The target is a lipid/polyisoprenoid-binding YceI-like domain-containing protein from Thermus, or possibly one domain of it: MRALWVWMAVFSTLALAQTFEVASGEARYRVREELLGVGVADAVGATKAVTGRVVLKGPEAQGEFVVDLRELRSDQARRDNYLRQNTLQTDRFPTATFRPKRVEGLPNPLPRQGRYPVRVVGDLTLRDVTQEVVWEGEAVFGEEVRVSLKTEFPFERFRLVQPRVPVVLGVENRIRLEVELTLRRL

The starting binder is a nanobody: QVQLQESGGGLVQPGGSLRLSCTASESIFRLADMGWYRQISGKERELVARISKDGSRIDYSDSVKGRFTITRDNTKNTVYLQMNSLKRGDTAVYYCNAELIDPLYDINIWGQGTQVTVSS

Structure prediction before any mutation:
Amino acid sequence: MRALWVWMAVFSTLALAQTFEVASGEARYRVREELLGVGVADAVGATKAVTGRVVLKGPEAQGEFVVDLRELRSDQARRDNYLRQNTLQTDRFPTATFRPKRVEGLPNPLPRQGRYPVRVVGDLTLRDVTQEVVWEGEAVFGEEVRVSLKTEFPFERFRLVQPRVPVVLGVENRIRLEVELTLRRL
Amino acid sequence: QVQLQESGGGLVQPGGSLRLSCTASESIFRLADMGWYRQISGKERELVARISKDGSRIDYSDSVKGRFTITRDNTKNTVYLQMNSLKRGDTAVYYCNAELIDPLYDINIWGQGTQVTVSS
Repeated sequence: MRALWVWMAVFSTLALAQTFEVASGEARYRVREELLGVGVADAVGATKAVTGRVVLKGPEAQGEFVVDLRELRSDQARRDNYLRQNTLQTDRFPTATFRPKRVEGLPNPLPRQGRYPVRVVGDLTLRDVTQEVVWEGEAVFGEEVRVSLKTEFPFERFRLVQPRVPVVLGVENRIRLEVELTLRRL
Repeated sequence: QVQLQESGGGLVQPGGSLRLSCTASESIFRLADMGWYRQISGKERELVARISKDGSRIDYSDSVKGRFTITRDNTKNTVYLQMNSLKRGDTAVYYCNAELIDPLYDINIWGQGTQVTVSS
């Protein structure tokens, strides 16, 4: 039996790459705690200082998102100063960076419109620690793409140390990160 | 629900005296700078007197200096405002305040207020 050597055309499957850029965004941290004289509350800080780009080729992602941690603000200026100086050391480590690797839950090719649950897997760097995290949420496709994502982890995952102060009676060992982005197509 | 228990308000004639009391839990009181504020009808809340948690710093507004005295009794977890030589202009709702200051927080806890009325 002779093998058929007829025309194995090399079909390069050109995955259509599409680039997205942050047009606007907000990144938040949220930690549940119990405070003397107040009770149970969330410590919440936020910044709009979010930039970045991602290139999507099917579920594969390549790029970087950057949050300027020096711009985090909460309802407590004392906590903001403490986080910058001690917990995050923003003079040495001014940014958090996220490098996406995969986006799961989107059609291929990417939709022009619609709401889709998504999972985003990639490497988060806080200070000198890099860990793989999974963001879960949704993407809303339209003229721009709106993304709402959440992830969570214990303090020790990034070697973060909780301050011990008398007013804080307890802290849940669960840091929640929340991000809202508006992405434009390039 | 009530974190600070105020008492001692009432009706008094000009030139008279009243003593306000405010009791807190030990956990709040030992960490707090304690104070009295007042709200005169139609005006913003203003400082009357303040005493630090160790008792070493005491502040009075100019309008009450020499007439009012703030003290704290750490064994009773109680702060007092002795109000002497009362004037019609001292008529207000008086609020107790506990301010908890630490490296992460500046928390203010307020009482419900007690009415002081200076009237003939």

The target's site combines hydrophobic patches, around Leu35 to Val38 and Pro163 to Val168, with a helix bearing Arg78, Arg79 and Tyr82. The nanobody meets it mainly through CDR3, with help from CDR1. Numbering is sequential along each chain, rather than by an antibody scheme.

All structures and binding changes here come from computation, not experiment. Each design is built on and compared with the parent, the best design so far.

## Position 100

What does asparagine do in place of Leu100, in CDR3?

Prediction: Predicted affinity falls steeply. The parent's leucine rests against the target's Leu36, while the mutant yields no reliable model of the complex. A shorter, polar side chain is probably a poor partner for that hydrocarbon surface. The starting design remains the parent.

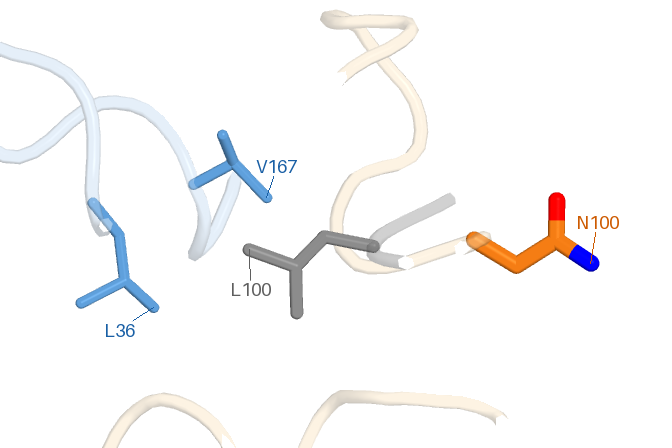
Asparagine (orange) in place of Leu100 (gray), overlaid on the parent's pose, with target residues Leu36 and Val167 (blue). These views use one predicted model apiece and draw its polar contacts as dashes; the text follows the consensus of the predictions, so the two can differ.

## Position 32

How does the binder fare with glycine in place of Ala32, in CDR1?

Prediction: It is expected to be a stronger binder, and becomes the parent. Neither residue touches the target consistently, but the binder's Ser27 now reaches the target's Leu36, and its Asp102 reaches the target's Pro166. Glycine's backbone freedom may let the loops settle more closely.

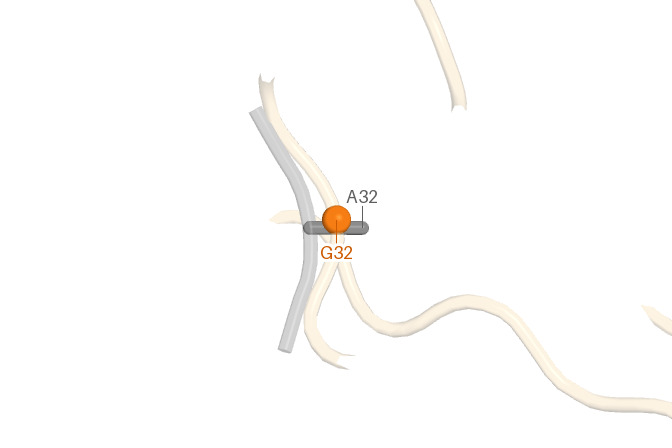
Glycine in place of Ala32, with no target residue near enough to show.

## Position 104

What about isoleucine in place of Leu104, in CDR3?

Prediction: The predicted effect is positive, and the mutation is kept. Both isomers lie against the target's Arg79, Tyr82, Pro163 and Val165, with a backbone-to-backbone hydrogen bond to Arg79. Nearby, the binder's Tyr105 gains packing against that arginine, while its Ile107 leaves the target's Leu35 and Val38. A subtly better fit is plausible, though these contacts do not establish the cause.

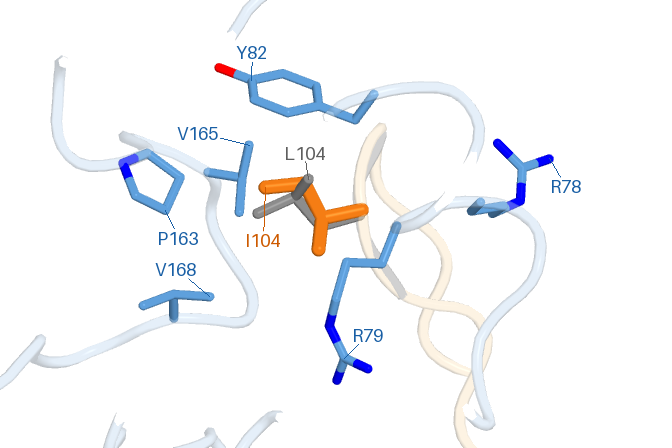
Isoleucine in place of Leu104, among target residues Arg78, Arg79, Tyr82, Pro163, Val165 and Val168.

## Positions 28 and 104

What happens with glutamine in place of Ile28, in CDR1, and phenylalanine in place of Ile104?

Prediction: The pair is predicted to be strongly deleterious and is dropped. The parent's Ile28 touches the target's Leu36, and its Ile104 sits beside the target's helix; the mutant cannot be placed with confidence. Added polarity at 28, a bulky ring at 104, or both could be responsible.

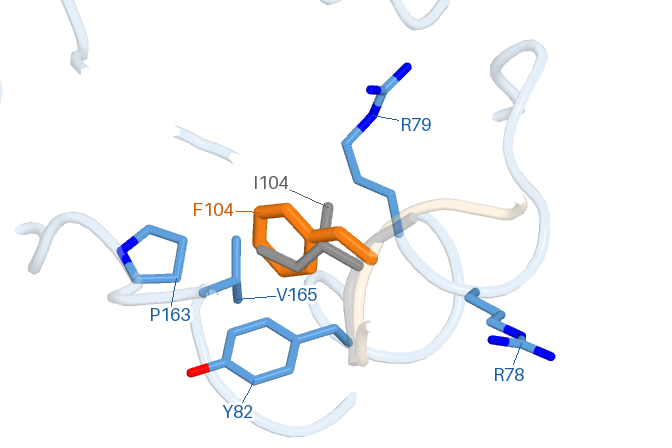
Phenylalanine in place of Ile104, near target residues Arg78, Arg79, Tyr82, Pro163 and Val165.

## Position 107

What is the effect of tryptophan in place of Ile107, in CDR3?

Prediction: This design is far inferior by the score, so the parent stands. Isoleucine contacts the target's Val167, whereas tryptophan leaves the binding mode unresolved. Both are hydrophobic, which suggests that the large, rigid indole lacks room here.

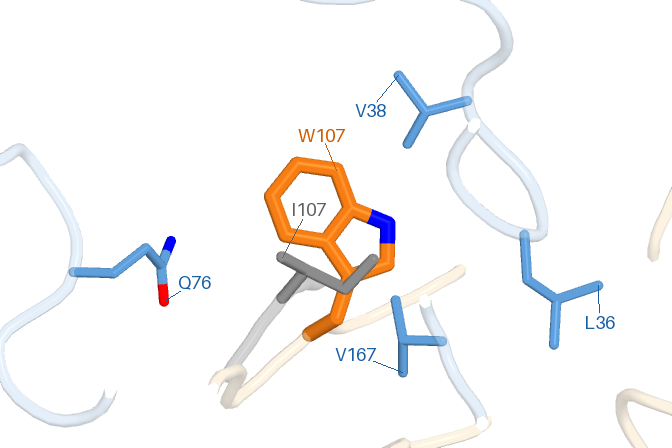
Tryptophan in place of Ile107, with target residues Leu36, Val38, Gln76 and Val167.

## Positions 99 and 101

How does CDR3 respond to arginine in place of Glu99 and valine in place of Ile101?

Prediction: Predicted affinity rises, and both mutations pass into the new parent. Position 99 has no lasting target contact with either charge, and valine leans on the target's Arg78 just as isoleucine does. The binder's Ile107 loses its contact with the target's Val167. None of this explains the gain, and neither mutation can be credited alone.

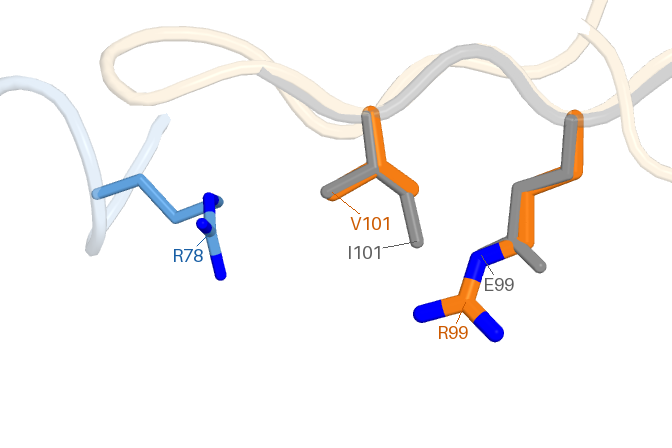
Arginine in place of Glu99 and valine in place of Ile101, with the target's Arg78.

## Positions 102 and 109

What comes of glutamate in place of Asp102 and valine in place of Ile109, both in CDR3?

Prediction: The design is expected to be a much weaker binder and is set aside. Glutamate keeps the backbone hydrogen bond to the target's Arg78, but loses aspartate's hydrogen bond to the target's Val167 backbone and its contact with Val165. The binder's Val101 and Pro103 also lose their packing, despite new contacts elsewhere in CDR3. Valine at 109 still touches the target's Gly37, so glutamate's extra length is the likelier cause, though the pairing leaves that open.

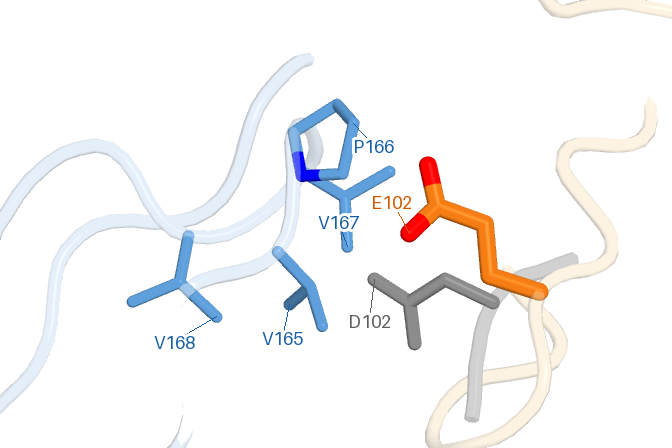
Glutamate in place of Asp102, beside target residues Val165, Pro166, Val167 and Val168.

## Position 103

What does glutamine do in place of Pro103, in CDR3?

Prediction: The mutation is predicted to be neutral and is not adopted. Proline touches the target's Tyr82 and Val165, while glutamine retains only Tyr82. Apparently neither the proline ring nor its contact with Val165 is essential.

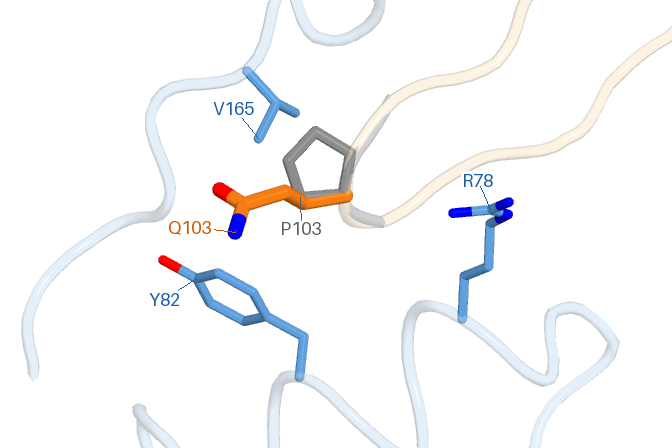
Glutamine in place of Pro103, with target residues Arg78, Tyr82 and Val165.

## Positions 103 and 107

What about phenylalanine in place of Pro103, together with valine in place of Ile107?

Prediction: The predicted effect is strongly negative, and the parent stays. Phenylalanine keeps the contact with the target's Val165 but gives up Tyr82. At 107, isoleucine only grazes the target's Leu36, Val38, Gln76 and Val167, and the smaller valine grazes just the last two. Losing Tyr82, which the tolerated glutamine retains, may matter, but either mutation could be at fault.

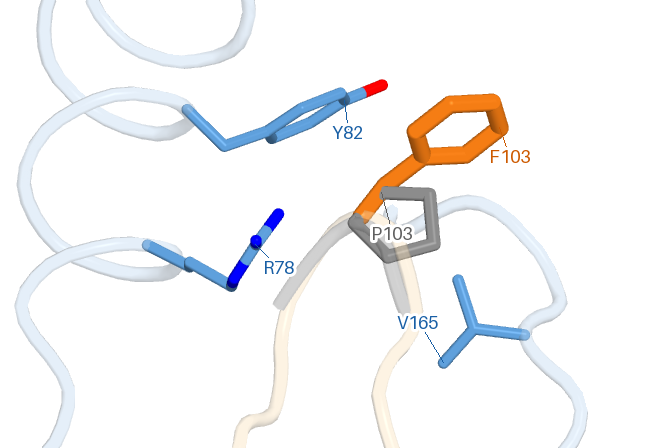
Phenylalanine in place of Pro103, with target residues Arg78, Tyr82 and Val165.

## Position 102

How does phenylalanine fare in place of Asp102?

Prediction: Predicted affinity falls sharply, and the mutation is discarded. Aspartate fits against the target's Val165, Pro166 and Val167 and hydrogen bonds to the Val167 backbone. With phenylalanine, no dependable pose emerges. Hydrophobic as these neighbours are, the ring cannot make that bond and is probably too large.

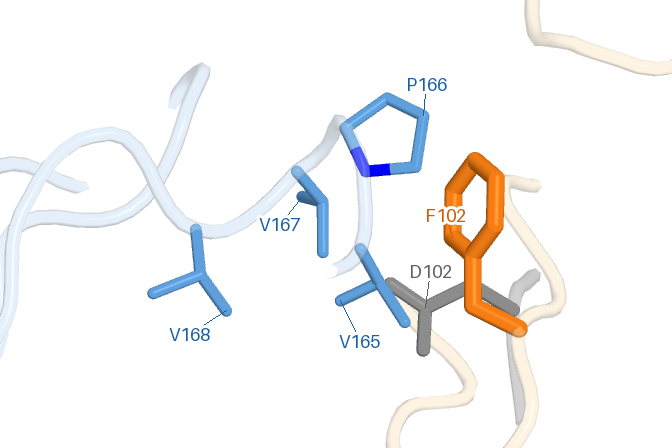
Phenylalanine in place of Asp102, beside target residues Val165, Pro166, Val167 and Val168.

## Position 104

What changes with methionine in place of Ile104?

Prediction: Predicted affinity holds about level, and isoleucine stays. Methionine keeps the backbone hydrogen bond to the target's Arg79 and packs against the same target residues, although the binder's Tyr105 no longer packs against that arginine. A flexible, unbranched hydrophobe serves about equally well, so branching seems not to be the requirement.

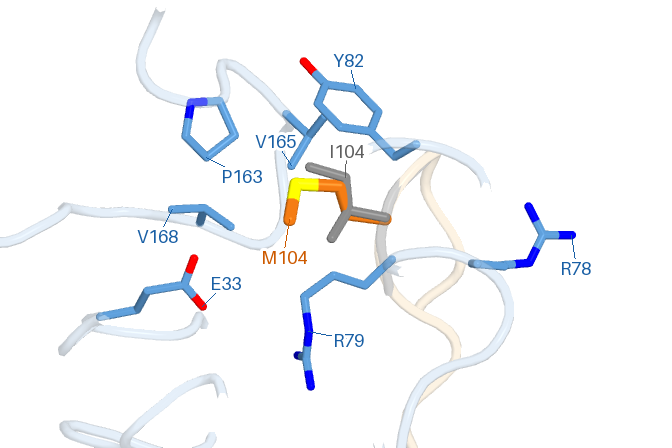
Methionine in place of Ile104, among target residues Glu33, Arg78, Arg79, Tyr82, Pro163, Val165 and Val168.

## Position 102

What happens with asparagine in place of Asp102?

Prediction: The mutant is far inferior by the score and is not kept. Asparagine preserves the backbone hydrogen bond to the target's Arg78 and the contact with Val165, but loses Pro166 and Val167, including the hydrogen bond to Val167. The binder's Pro103 and Tyr105 shed contacts too, while its Leu100 gains one with the target's Val167. Asparagine has aspartate's size and glutamate has its charge, yet neither keeps that bond, suggesting that it needs a carboxylate at just this reach.

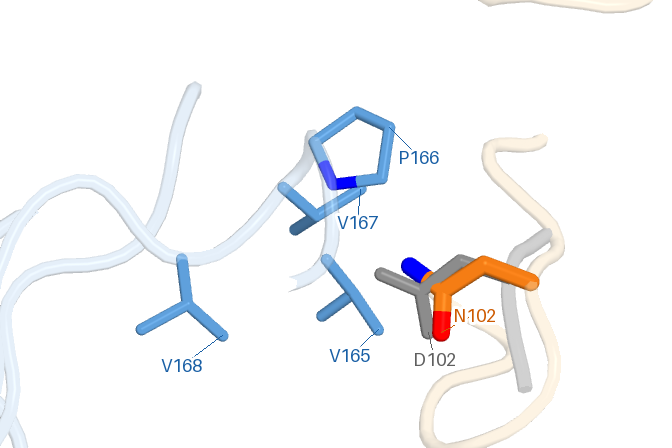
Asparagine in place of Asp102, beside target residues Val165, Pro166, Val167 and Val168.

## Positions 28 and 101

What do leucine in place of Ile28 and tyrosine in place of Val101 do together?

Prediction: A weaker binder is expected, so the parent is unchanged. Leucine only brushes the target's Leu36 and Gly37, where isoleucine sits firmly, although the binder's Leu31 now reaches that leucine. Tyrosine abandons the target's Arg78 and merely skims Val167, and the binder's Arg99 comes close to that target arginine. Looser packing and repulsion between like charges may both contribute; the mutations' shares cannot be separated.

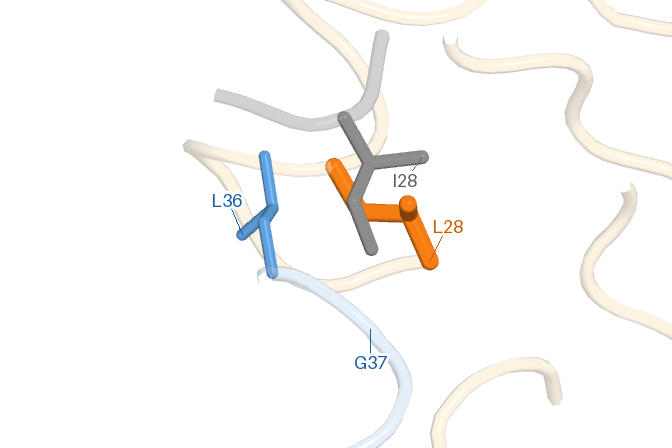
Leucine in place of Ile28, with target residues Leu36 and Gly37.

## Position 106

What is the effect of threonine in place of Asp106, in CDR3?

Prediction: The mutation is predicted to be deleterious and is left behind. Threonine keeps the backbone hydrogen bond to the target's Gln76 and adds a hydrogen bond to Arg78, while the binder's Ile107 gains contact with the target's Val38. However, the binder's Asp102 loses its backbone bond to that same arginine. This trade, or the loss of negative charge near the target's arginines, may explain the cost.

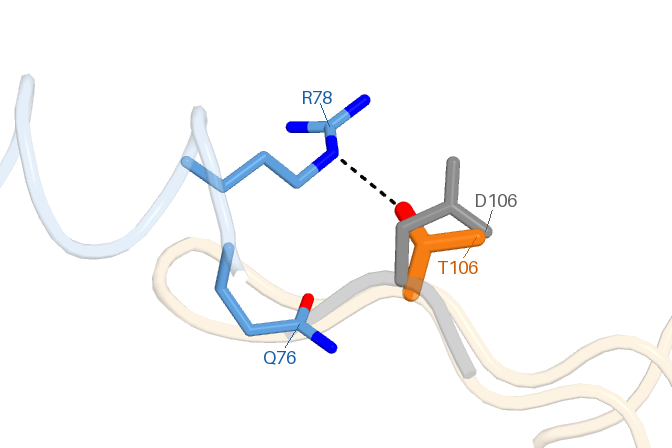
Threonine in place of Asp106, with target residues Gln76 and Arg78.

## Position 28

How does the binder fare with proline in place of Ile28?

Prediction: The predicted effect is large and negative, and the parent is retained. Isoleucine covers the target's Leu36 and Gly37, while the proline design has no convincing bound arrangement. Proline offers less reach and restricts the backbone, which may distort CDR1.

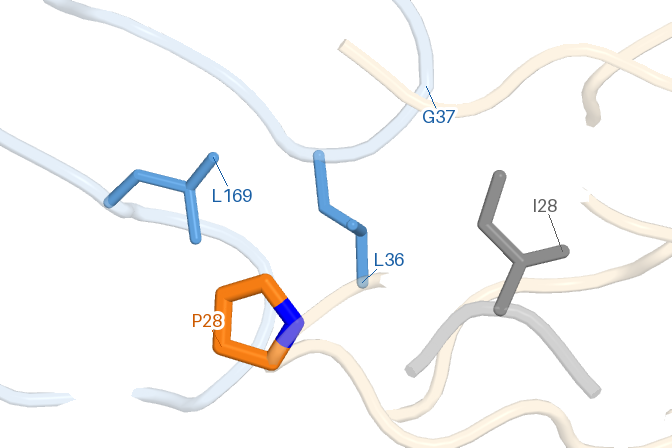
Proline in place of Ile28, overlaid on the parent's pose, with target residues Leu36, Gly37 and Leu169.

## The resulting nanobody

The best design carries glycine in place of Ala32, arginine in place of Glu99, valine in place of Ile101 and isoleucine in place of Leu104. Its predicted affinity is far above the starting design's, and its interface is modelled with confidence.

Its sequence is: QVQLQESGGGLVQPGGSLRLSCTASESIFRLGDMGWYRQISGKERELVARISKDGSRIDYSDSVKGRFTITRDNTKNTVYLQMNSLKRGDTAVYYCNARLVDPIYDINIWGQGTQVTVSS

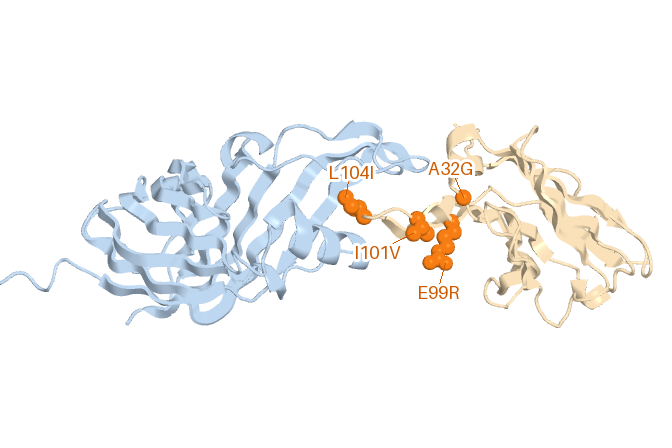
The final complex, with the target pale blue, the binder pale orange and the mutated side chains as orange spheres.

## What this target wants

The predictions favor a closely fitted CDR3. Aspartate at binder position 102 links the target's Arg78 and Val167, and aspartate also beats threonine at 106. Position 104 suits isoleucine or methionine against the target's Tyr82, Pro163 and Val165. The binder's Tyr105 hydrogen bonds to the target's Glu33 and Arg79 and looks central, though it is never varied.

Over the target's Leu36, the predictions favor aliphatic side chains: leucine at binder position 100 and isoleucine at 28. Behind the interface, glycine is preferred at 32, while Arg99 and Val101 are supported only as a pair. Position 103 accepts proline or glutamine.

They argue against asparagine at 100, proline at 28, tryptophan at 107 and even close substitutes for Asp102. Every design that adds an aromatic ring to CDR3 is predicted to bind more weakly, though several carry a second mutation. At this site, modest side chains that preserve the loop's hydrogen bonds appear to serve better than added bulk.